Our target is the transcriptional regulator MntR.

Target sequence: MDRLGQSLEDYLEAIYLISKERKVVRITEIADRLGVKKPSVVAAVKKLKDLGLVEQERYGYIELTDEGKVVAHEIYSRHLTLFRFFRDVLGVDARVANQDACMMEHYLSEETLTKLKRFVERLLEGGE

Starting nanobody, numbered sequentially along the chain: EVQLVESGGGQVETGGSLRLSCQASGSISDLYFVAWFRQRPGKEREFVATILSANGRTTYGSSVKGRFTISRDNAKSTVYLQMNSLKPEDTAVYYCYAFGPYGESWGQGTQVTVSS

Predicted complex (target, then binder):
């Protein structure tokens, strides 16, 4: 259902990642990152605004609200945990690891992801 | 996909109170947030209240702030909307909404009618 198109999670995560690298987030950057057309991004941003997760500035720049940052961090943390496990622990190619992380992050329980995160952190930080 | 079932709607006089319930088919602690929306006659669906799963932070629409309270009971997988000091303008269909790793879910809605 949501997996046939860009999910609300994908949009929120894209906004989050762009905001970490740049001072402003634009519709065009979201569209380019997700490989979707601008009208789709406009519709998704409107939905995110209605949910109180983003705001839109005078020039159409997009900013995460405090609530939006919390949700986006939760989404990204799930992805990052799987990505680091696949790439850094199992040695999977980065492109494949990212794709597999995106595919799996919606299906794992919070318990499994929490324990996986701690495991990955011990392995990668313990080598310091 | 989580399923949501609202209950607790009905008719109440101005100044009265109602408590809506939204029961989820799965654990609400696994969601990103649960929210209430409403659709008043002739209007678009509008935001009422949100509760974040991660830290329990609540957010309210300006027209209901101070009168409505969203809360949760994780053990019962239920989110509540306590509606006090009800006004005729609060008459609407109230929808439960959840967003989480499994996508979005909407309930079918429960009617609230506030009479003069």
């Amino acid at each position: 259902m949501d997996r046939l198109g860009q999910s609300l999670e994908d949009y929120l995560e894209a906004i989050y990642l762009i905001s970490k690298e740049r001072k402003v987030v634009r519709i065009t950057e979201i569209a380019d990152r997700l490989g979707v057309k601008k009208p789709s991004v406009v519709a998704a941003v409107k939905k995110l605004k209605d949910l109180g997760l983003v705001e839109q500035e005078r020039y159409g720049y997009i900013e995460l609200t405090d609530e939006g940052k919390v949700v986006a961090h939760e989404i990204y943390s799930r992805h990052l945990t799987l990505f680091r496990f696949f790439r850094d622990v199992l040695g999977v190619d980065a492109r494949v690891a990212n794709q597999d992380a995106c595919m799996m992050e919606h299906y794992l329980s919070e318990e499994t992801l929490t324990k996986l995160k701690r495991f990955v952190e011990r392995l990668l930080e313990g080598g310091e | 996909e989580v399923q949501l079932v609202e209950s607790g709607g009905g008719q109440v006089e101005t100044g009265g109170s109602l408590r809506l319930s939204c029961q989820a088919s799965g654990s609400i602690s696994d969601l990103y947030f649960v929210a209430w929306f409403r659709q008043r006659p002739g209007k678009e669906r509008e935001f009422v209240a949100t509760i974040l799963s991660a830290n329990g932070r609540t957010t309210y629409g300006s027209s209901v702030k101070g009168r409505f309270t969203i809360s949760r009971d994780n053990a019962k997988s239920t989110v509540y909307l306590q509606m006090n000091s009800l006004k005729p303008e609060d008459t609407a269909v109230y929808y439960c909404y959840a967003f989480g790793p499994y996508g979005e879910s909407w309930g079918q809605g429960t009617q609230v009618t506030v009479s003069s």

Every structure we discuss is a computed model of the two proteins together, and every binding outcome is a prediction drawn from those models, not a measurement.

## Mutant 1: G100L + Y102R

We begin with two replacements in the binder's CDR3, G100L + Y102R, and together they give a large predicted gain. The starting nanobody has no reliable placement on MntR, whereas this mutant settles into a defined one. Arg102 hydrogen-bonds through its own backbone to the target's Glu9, lies against the target's His106, and makes a hydrogen bond to that histidine's backbone. Leu100 only grazes Glu9.

It is tempting to credit the arginine, but the replacements arrive together, and exchanging a flexible glycine for leucine could also reshape the loop. We carry both forward, and this mutant becomes the parent, the best design so far.

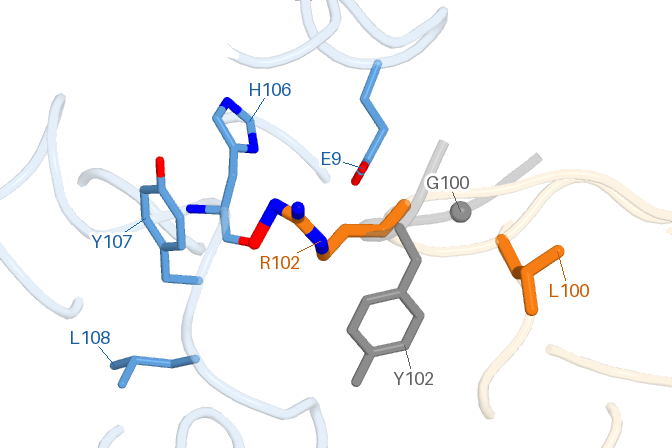
G100L + Y102R near the target's Glu9, His106, Tyr107 and Leu108, with old side chains in gray, new ones in orange and target residues in blue. Each close-up shows one of several predicted models, with close polar atoms joined by dashes; the text follows the consensus of the predictions, so the two can differ.

## Mutant 2: E104R

Further along CDR3, E104R is predicted to weaken binding greatly. In the parent, the binder's Glu104 forms a salt bridge with the target's Lys47. With arginine there, the model no longer finds a dependable arrangement for the complex. The likely reason is that reversing the charge both removes an attraction and brings two positive groups together. We keep Glu104.

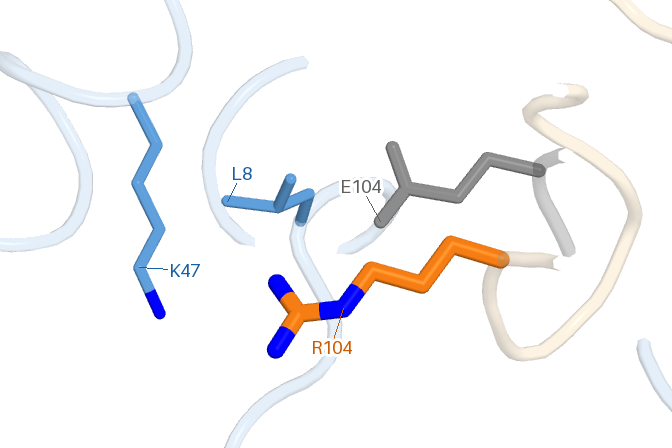
E104R shown with the target's Leu8 and Lys47.

## Mutant 3: Y97G

With Y97G, at the base of CDR3, we see a large predicted loss. The parent's Tyr97 rests against the target's Leu51, an aromatic ring covering a nonpolar side chain. Glycine offers no such cover, and the mutant has no well-defined binding position. It may also loosen the foot of the loop, and we cannot separate those effects. Tyr97 stays.

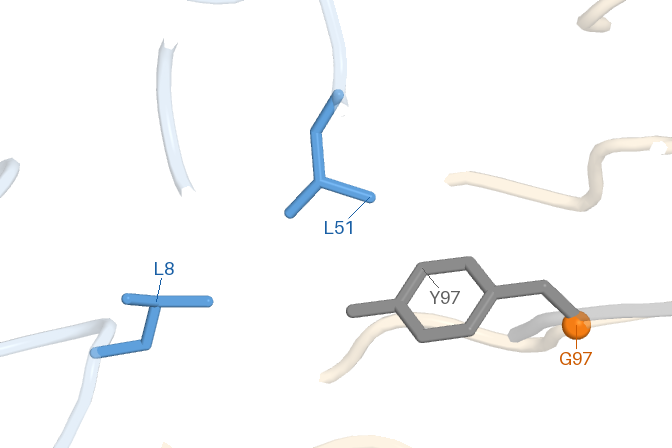
Y97G laid onto the parent's pose, beside the target's Leu8 and Leu51.

## Mutant 4: L100E

Putting an acid into CDR3 with L100E leaves predicted affinity about where it was. Like leucine, the glutamate only brushes the target's Glu9, probably too loosely for the matching charges to matter much.

The surroundings do shift. The binder's Pro101 now meets the target's His106, while Arg102 gives up its packing there and its backbone hydrogen bond to Glu9. The binder's Ala54 also leaves the target's Glu74. These changes bring no net advantage, so the parent retains Leu100.

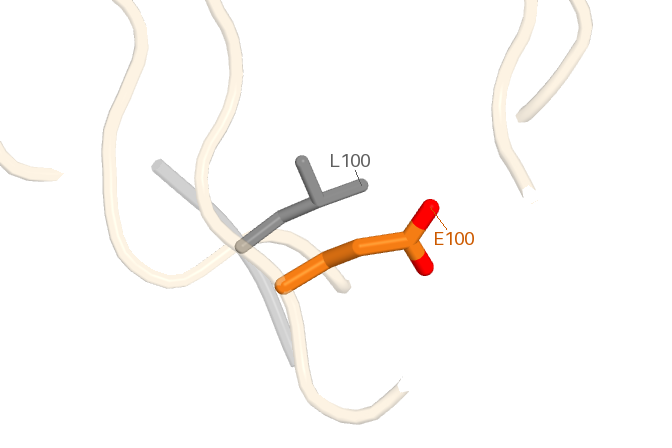
L100E, with no target residue near enough to be drawn.

## Mutant 5: Y32R

Now to CDR1, where Y32R ranks far worse than the parent. The binder's Tyr32 hydrogen-bonds to the target's Glu9 and nestles among Glu9, Val71, Glu74 and Ile75. You might expect arginine to suit those glutamates, yet the mutant cannot be placed on the target with confidence. Presumably the site needs the combination tyrosine supplies, a flat ring for the nonpolar surfaces and a hydroxyl for the polar partner. We hold on to Tyr32.

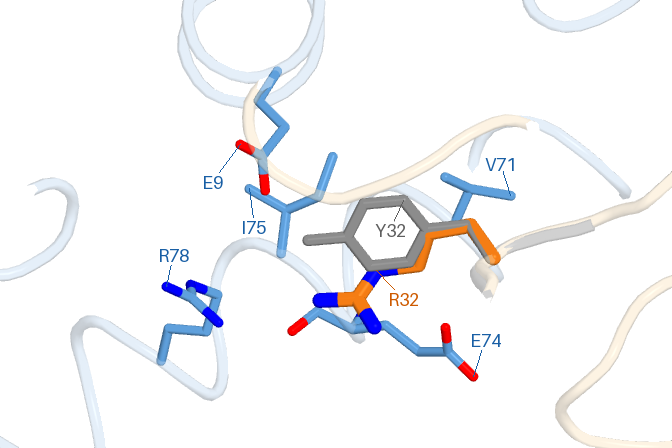
Y32R superimposed on the parent's pose, with the target's Glu9, Val71, Glu74, Ile75 and Arg78.

## Mutant 6: F33D

Next door, F33D is expected to reduce affinity sharply. The parent's Phe33 sits on a hydrophobic patch formed by the target's Leu51, Leu53 and Val71. With aspartate, no convincing pose emerges. A short, charged side chain would cover little of that patch and would have to shed water without a compensating partner, which plausibly explains the result. The aspartate is dropped.

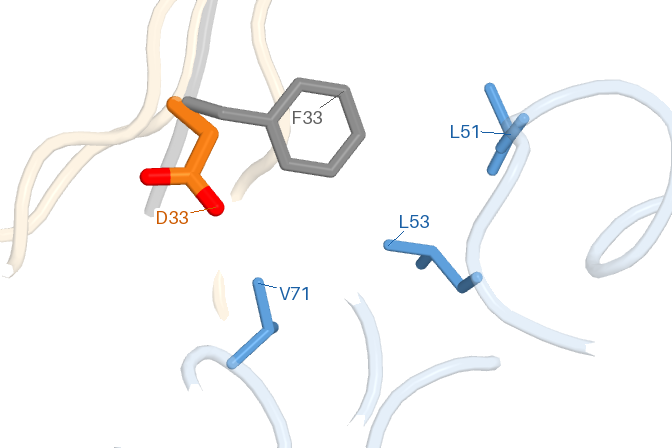
F33D overlaid on the parent's pose, near the target's Leu51, Leu53 and Val71.

## Mutant 7: F33L

At the same position, F33L is expected to enhance affinity. Leu33 actually touches less of the patch than phenylalanine does, keeping the target's Leu53 but not Leu51 or Val71.

So look at the rest of the binder. Framework residue Phe47 now packs against the target's Asp50, Arg57 against Glu67, and Glu104 against Leu8. In exchange, the binder's Ala54 leaves Glu74 and its Thr59 loses a hydrogen bond to Glu67. One reading is that a smaller side chain, still hydrophobic, lets the whole face seat more comfortably. F33L joins the parent.

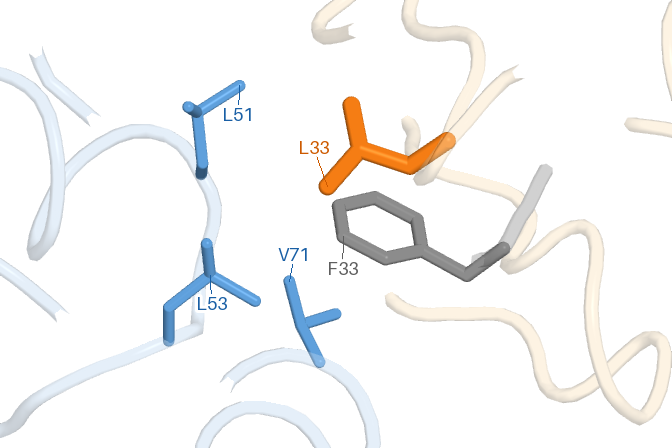
F33L with the target's Leu51, Leu53 and Val71.

## Mutant 8: T50N

In CDR2, T50N ranks about level with the parent. The binder's Thr50 hardly reaches the target's Leu51, while asparagine makes a hydrogen bond to that residue's backbone. Why does a new bond bring no benefit? Perhaps it only repays the cost of taking the polar groups away from water. We stay with Thr50.

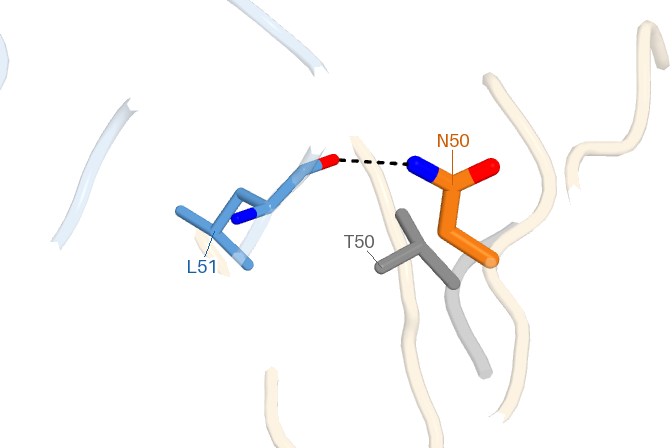
T50N beside the target's Leu51.

## Mutant 9: F99Y

Adding a hydroxyl in CDR3 with F99Y produces a predicted loss. The parent's Phe99 lies against the target's Leu8, Glu9, Leu53 and Val71. Tyrosine keeps all but Val71 and adds a hydrogen bond to the backbone of Glu9.

Elsewhere, the binder's Tyr32 gains a hydrogen bond to the target's Arg78, and Pro101 reaches Glu110. However, the binder's Glu104 leaves Leu8, and its Arg102 comes close to the similarly charged Arg78. The hydroxyl may fit poorly in this largely nonpolar pocket and nudge the loop. Phe99 remains.

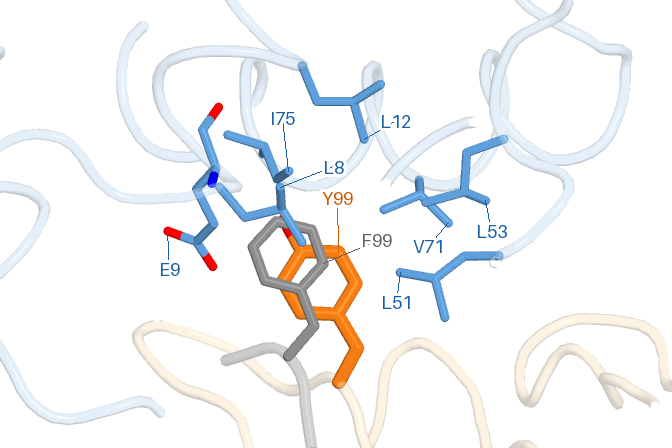
F99Y among the target's Leu8, Glu9, Leu12, Leu51, Leu53, Val71 and Ile75.

## Mutant 10: L52Y

Back in CDR2, L52Y is predicted to strengthen binding. The binder's Leu52 simply leans on the target's Glu67 and Val70. Tyrosine keeps Glu67, trades Val70 for Leu53, and hydrogen-bonds to the backbone of Leu51 and Gly52, where a target helix gives way to a loop. Such places often expose backbone groups, and a ring with a polar tip seems well suited to reach them.

The binder's Tyr32 also gains a hydrogen bond to Arg78, and Arg102 gains one to the backbone of Leu108. Some packing goes: Tyr32 with Glu74, Arg57 with Glu67, and Phe99 with Val71. We carry L52Y forward in the new parent.

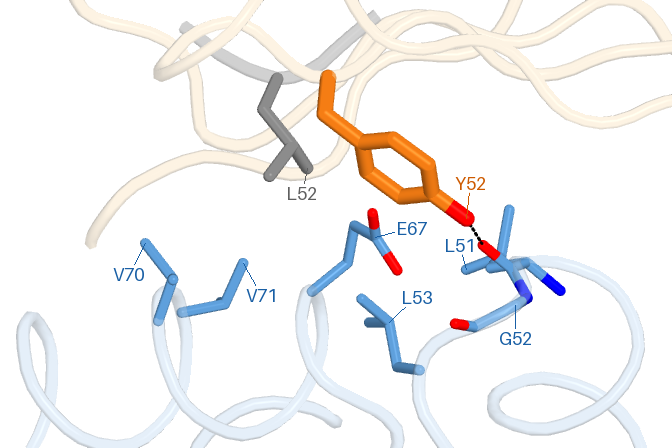
L52Y with the target's Leu51, Gly52, Leu53, Glu67, Val70 and Val71.

## Mutant 11: L33Y + F99S

Changing CDR1 and CDR3 together, L33Y + F99S brings a large predicted loss. In the current parent, Leu33 touches the target's Leu51 and Leu53, and Phe99 touches Leu8, Glu9 and Leu53. The mutant has no trustworthy pose. Tyrosine might crowd position 33 and serine might leave a cavity at position 99, but this pair cannot tell us how to divide the blame. Neither replacement is kept.

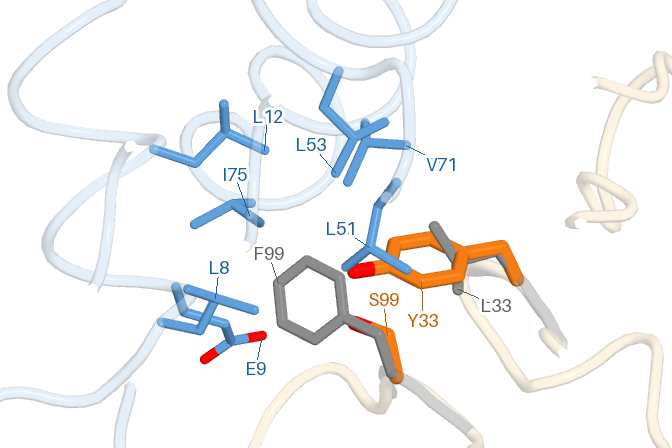
L33Y + F99S laid onto the parent's pose, with the target's Leu8, Glu9, Leu12, Leu51, Leu53, Val71 and Ile75.

## Mutant 12: F99T

A single replacement, F99T, ranks far worse. Where the binder's phenylalanine spans the target's Leu8, Glu9 and Leu53, threonine makes no lasting contact, and the binder's Glu104 slips off Leu8 as well. Threonine is apparently too short to fill the pocket. That makes the serine in the previous mutant a reasonable suspect, though it does not clear Tyr33. The parent is unchanged.

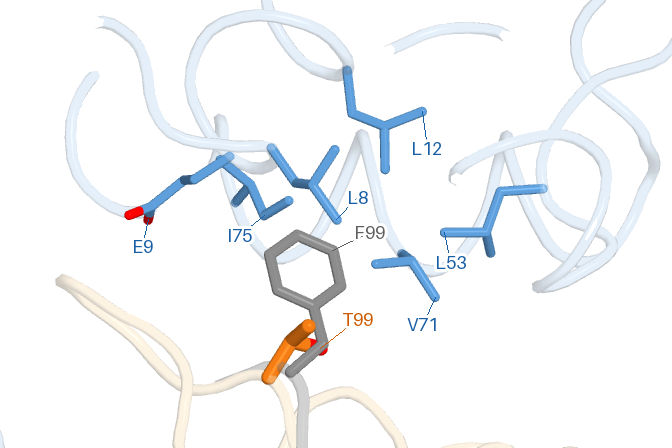
F99T near the target's Leu8, Glu9, Leu12, Leu53, Val71 and Ile75.

## Mutant 13: F99Y

F99Y returns, now in a parent carrying Tyr52, and it is again expected to reduce affinity. Tyrosine preserves the packing on the target's Leu8, Glu9 and Leu53 and adds the same hydrogen bond to the Glu9 backbone.

This time no contacts are lost, so they do not explain the result, and the earlier shifts in the loop cannot be the whole story. A cost for burying the hydroxyl would fit both mutants. We keep phenylalanine.

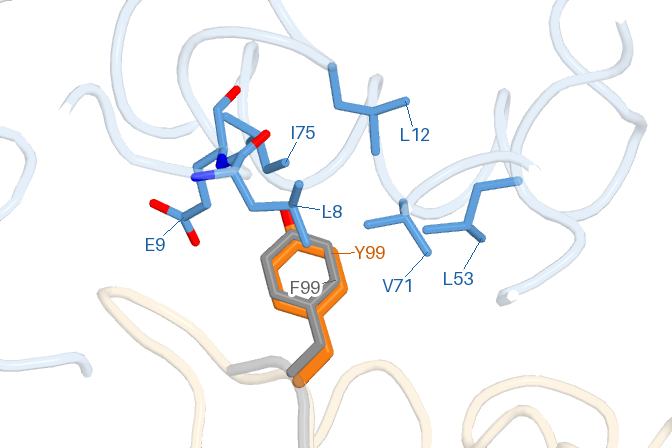
F99Y with the target's Leu8, Glu9, Leu12, Leu53, Val71 and Ile75.

## Mutant 14: P101K

The CDR3 replacement P101K is predicted to weaken binding. The parent's Pro101 fits against the target's Arg78 and Glu110. Lysine only skims those residues and Glu9, forming no salt bridge despite the nearby acids. Meanwhile, the binder's Asp30 ends up near the target's Glu110, negative charge beside negative charge. Proline probably helps through its compact shape and by stiffening the loop, and it stays.

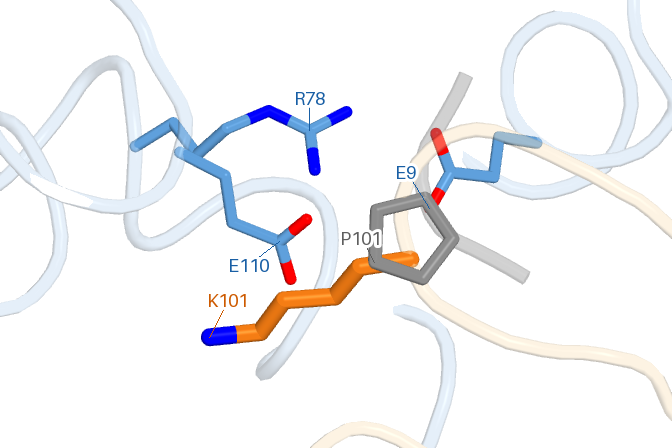
P101K near the target's Glu9, Arg78 and Glu110.

## Mutant 15: R102G

Removing a CDR3 side chain with R102G makes little difference to predicted binding. The packing on the target's His106 and the hydrogen bond to the Leu108 backbone disappear, but glycine still makes the backbone hydrogen bond to Glu9. The binder's Tyr32 exchanges its bond with Arg78 for packing on Glu74.

In this parent, then, the arginine side chain looks dispensable, which is further reason not to credit it alone for the first mutant. With nothing gained, Arg102 remains.

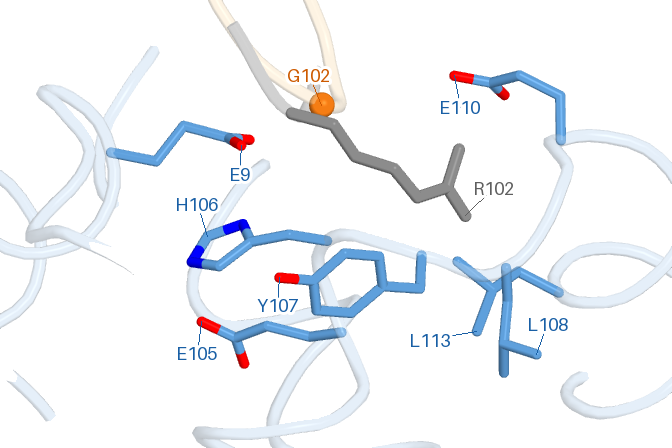
R102G with the target's Glu9, Glu105, His106, Tyr107, Leu108, Glu110 and Leu113.

## Mutant 16: Y52H

For Y52H in CDR2, the prediction is essentially a tie. Histidine keeps the hydrogen bond to the backbone of the target's Leu51 and the packing on Leu53 and Glu67, and it rests against Gly52 instead of bonding to it. The binder also adds packing of Thr50 on Leu51, Arg57 on Glu67, and Tyr97 on the target's Lys47. A smaller polar ring seems able to do much the same job, but the parent keeps Tyr52.

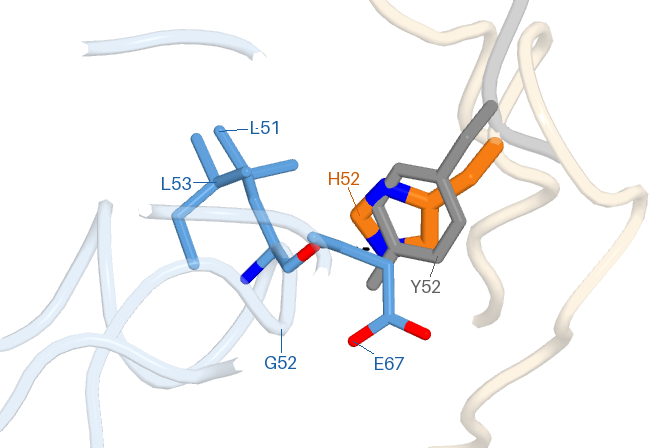
Y52H beside the target's Leu51, Gly52, Leu53 and Glu67.

## Mutant 17: Y52W

With a larger ring, Y52W ranks worse than the parent. Tryptophan packs on the target's Leu53, Glu67 and Val71 but makes none of tyrosine's hydrogen bonds to the backbone. The binder's Tyr32 also loses its packing on Glu9 and Ile75. In return, Arg57 meets Glu67, Tyr97 meets Lys47, and Thr59 bonds to the backbone of the target's Asp50, yet these do not appear to compensate.

Notice the pattern: tyrosine and histidine bond to the Leu51 backbone, while leucine and tryptophan do not and rank lower. That suggests the bond matters more than bulk here. Tyr52 stays.

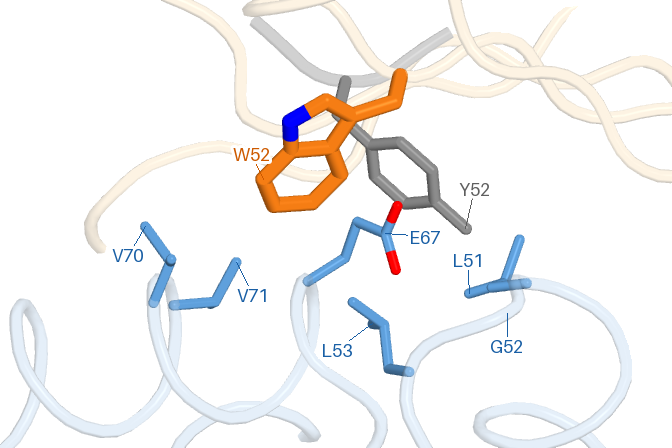
Y52W with the target's Leu51, Gly52, Leu53, Glu67, Val70 and Val71.

## Mutant 18: L100F

In CDR3, L100F is expected to leave affinity about the same. Phenylalanine, like leucine and glutamate before it, makes only glancing contact with the target's Glu9. Such different side chains probably rank alike because this position faces mostly away from MntR. We retain Leu100.

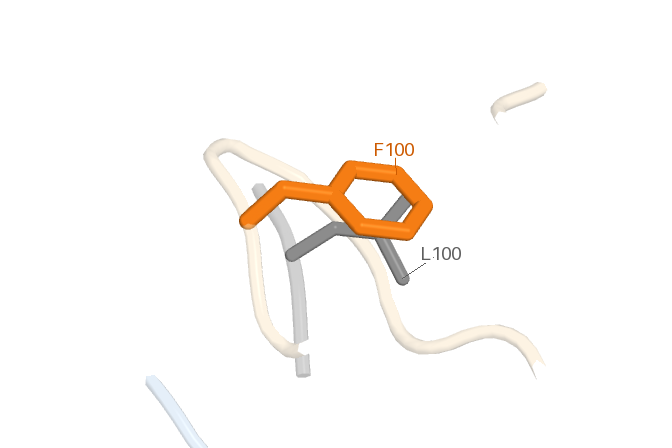
L100F, with no target residue within drawing range.

## What MntR wants from a binder

The best design overall is mutant 10, which carries F33L + L52Y + G100L + Y102R. It has a confidently modeled interface and ranks far better than the starting nanobody.

Final sequence: EVQLVESGGGQVETGGSLRLSCQASGSISDLYLVAWFRQRPGKEREFVATIYSANGRTTYGSSVKGRFTISRDNAKSTVYLQMNSLKPEDTAVYYCYAFLPRGESWGQGTQVTVSS

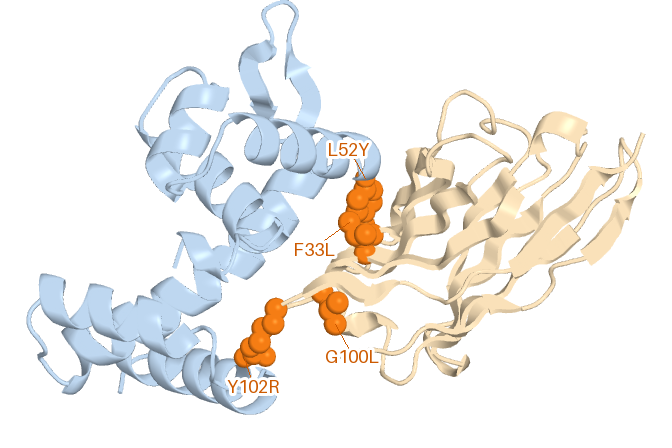
The whole final complex, with MntR in pale blue, the nanobody in pale orange, and side chains that differ from the start as orange spheres.

The predictions favor hydrophobic cover for the target's Leu8, Leu51 and Leu53. On the binder, that means phenylalanine at 99, tyrosine at 97, and leucine in preference to phenylalanine at 33. Framework residues Phe37 and Phe47 extend the surface onto Leu51 and Asp50, although neither is varied here.

Around that core, the models favor well-placed polar groups. Tyr32 packs on the target's Val71 and Ile75 while bonding to Glu9 and Arg78, and tyrosine or histidine at 52 reaches the Leu51 backbone. Glu104 pairs with the target's Lys47, and the untested Arg57 pairs with Glu67. Proline is preferred to lysine at 101, while positions 50, 100 and 102 tolerate the alternatives tried, with Gly102 preserving the backbone bond to Glu9.

The predictions argue against arginine at 32 or 104, aspartate at 33, small side chains at 97 or 99, a hydroxyl on the ring at 99, and tryptophan at 52. They favor side chains that match their patch in size and polarity, and an extra hydrogen bond or a nearby opposite charge does not by itself bring a predicted gain.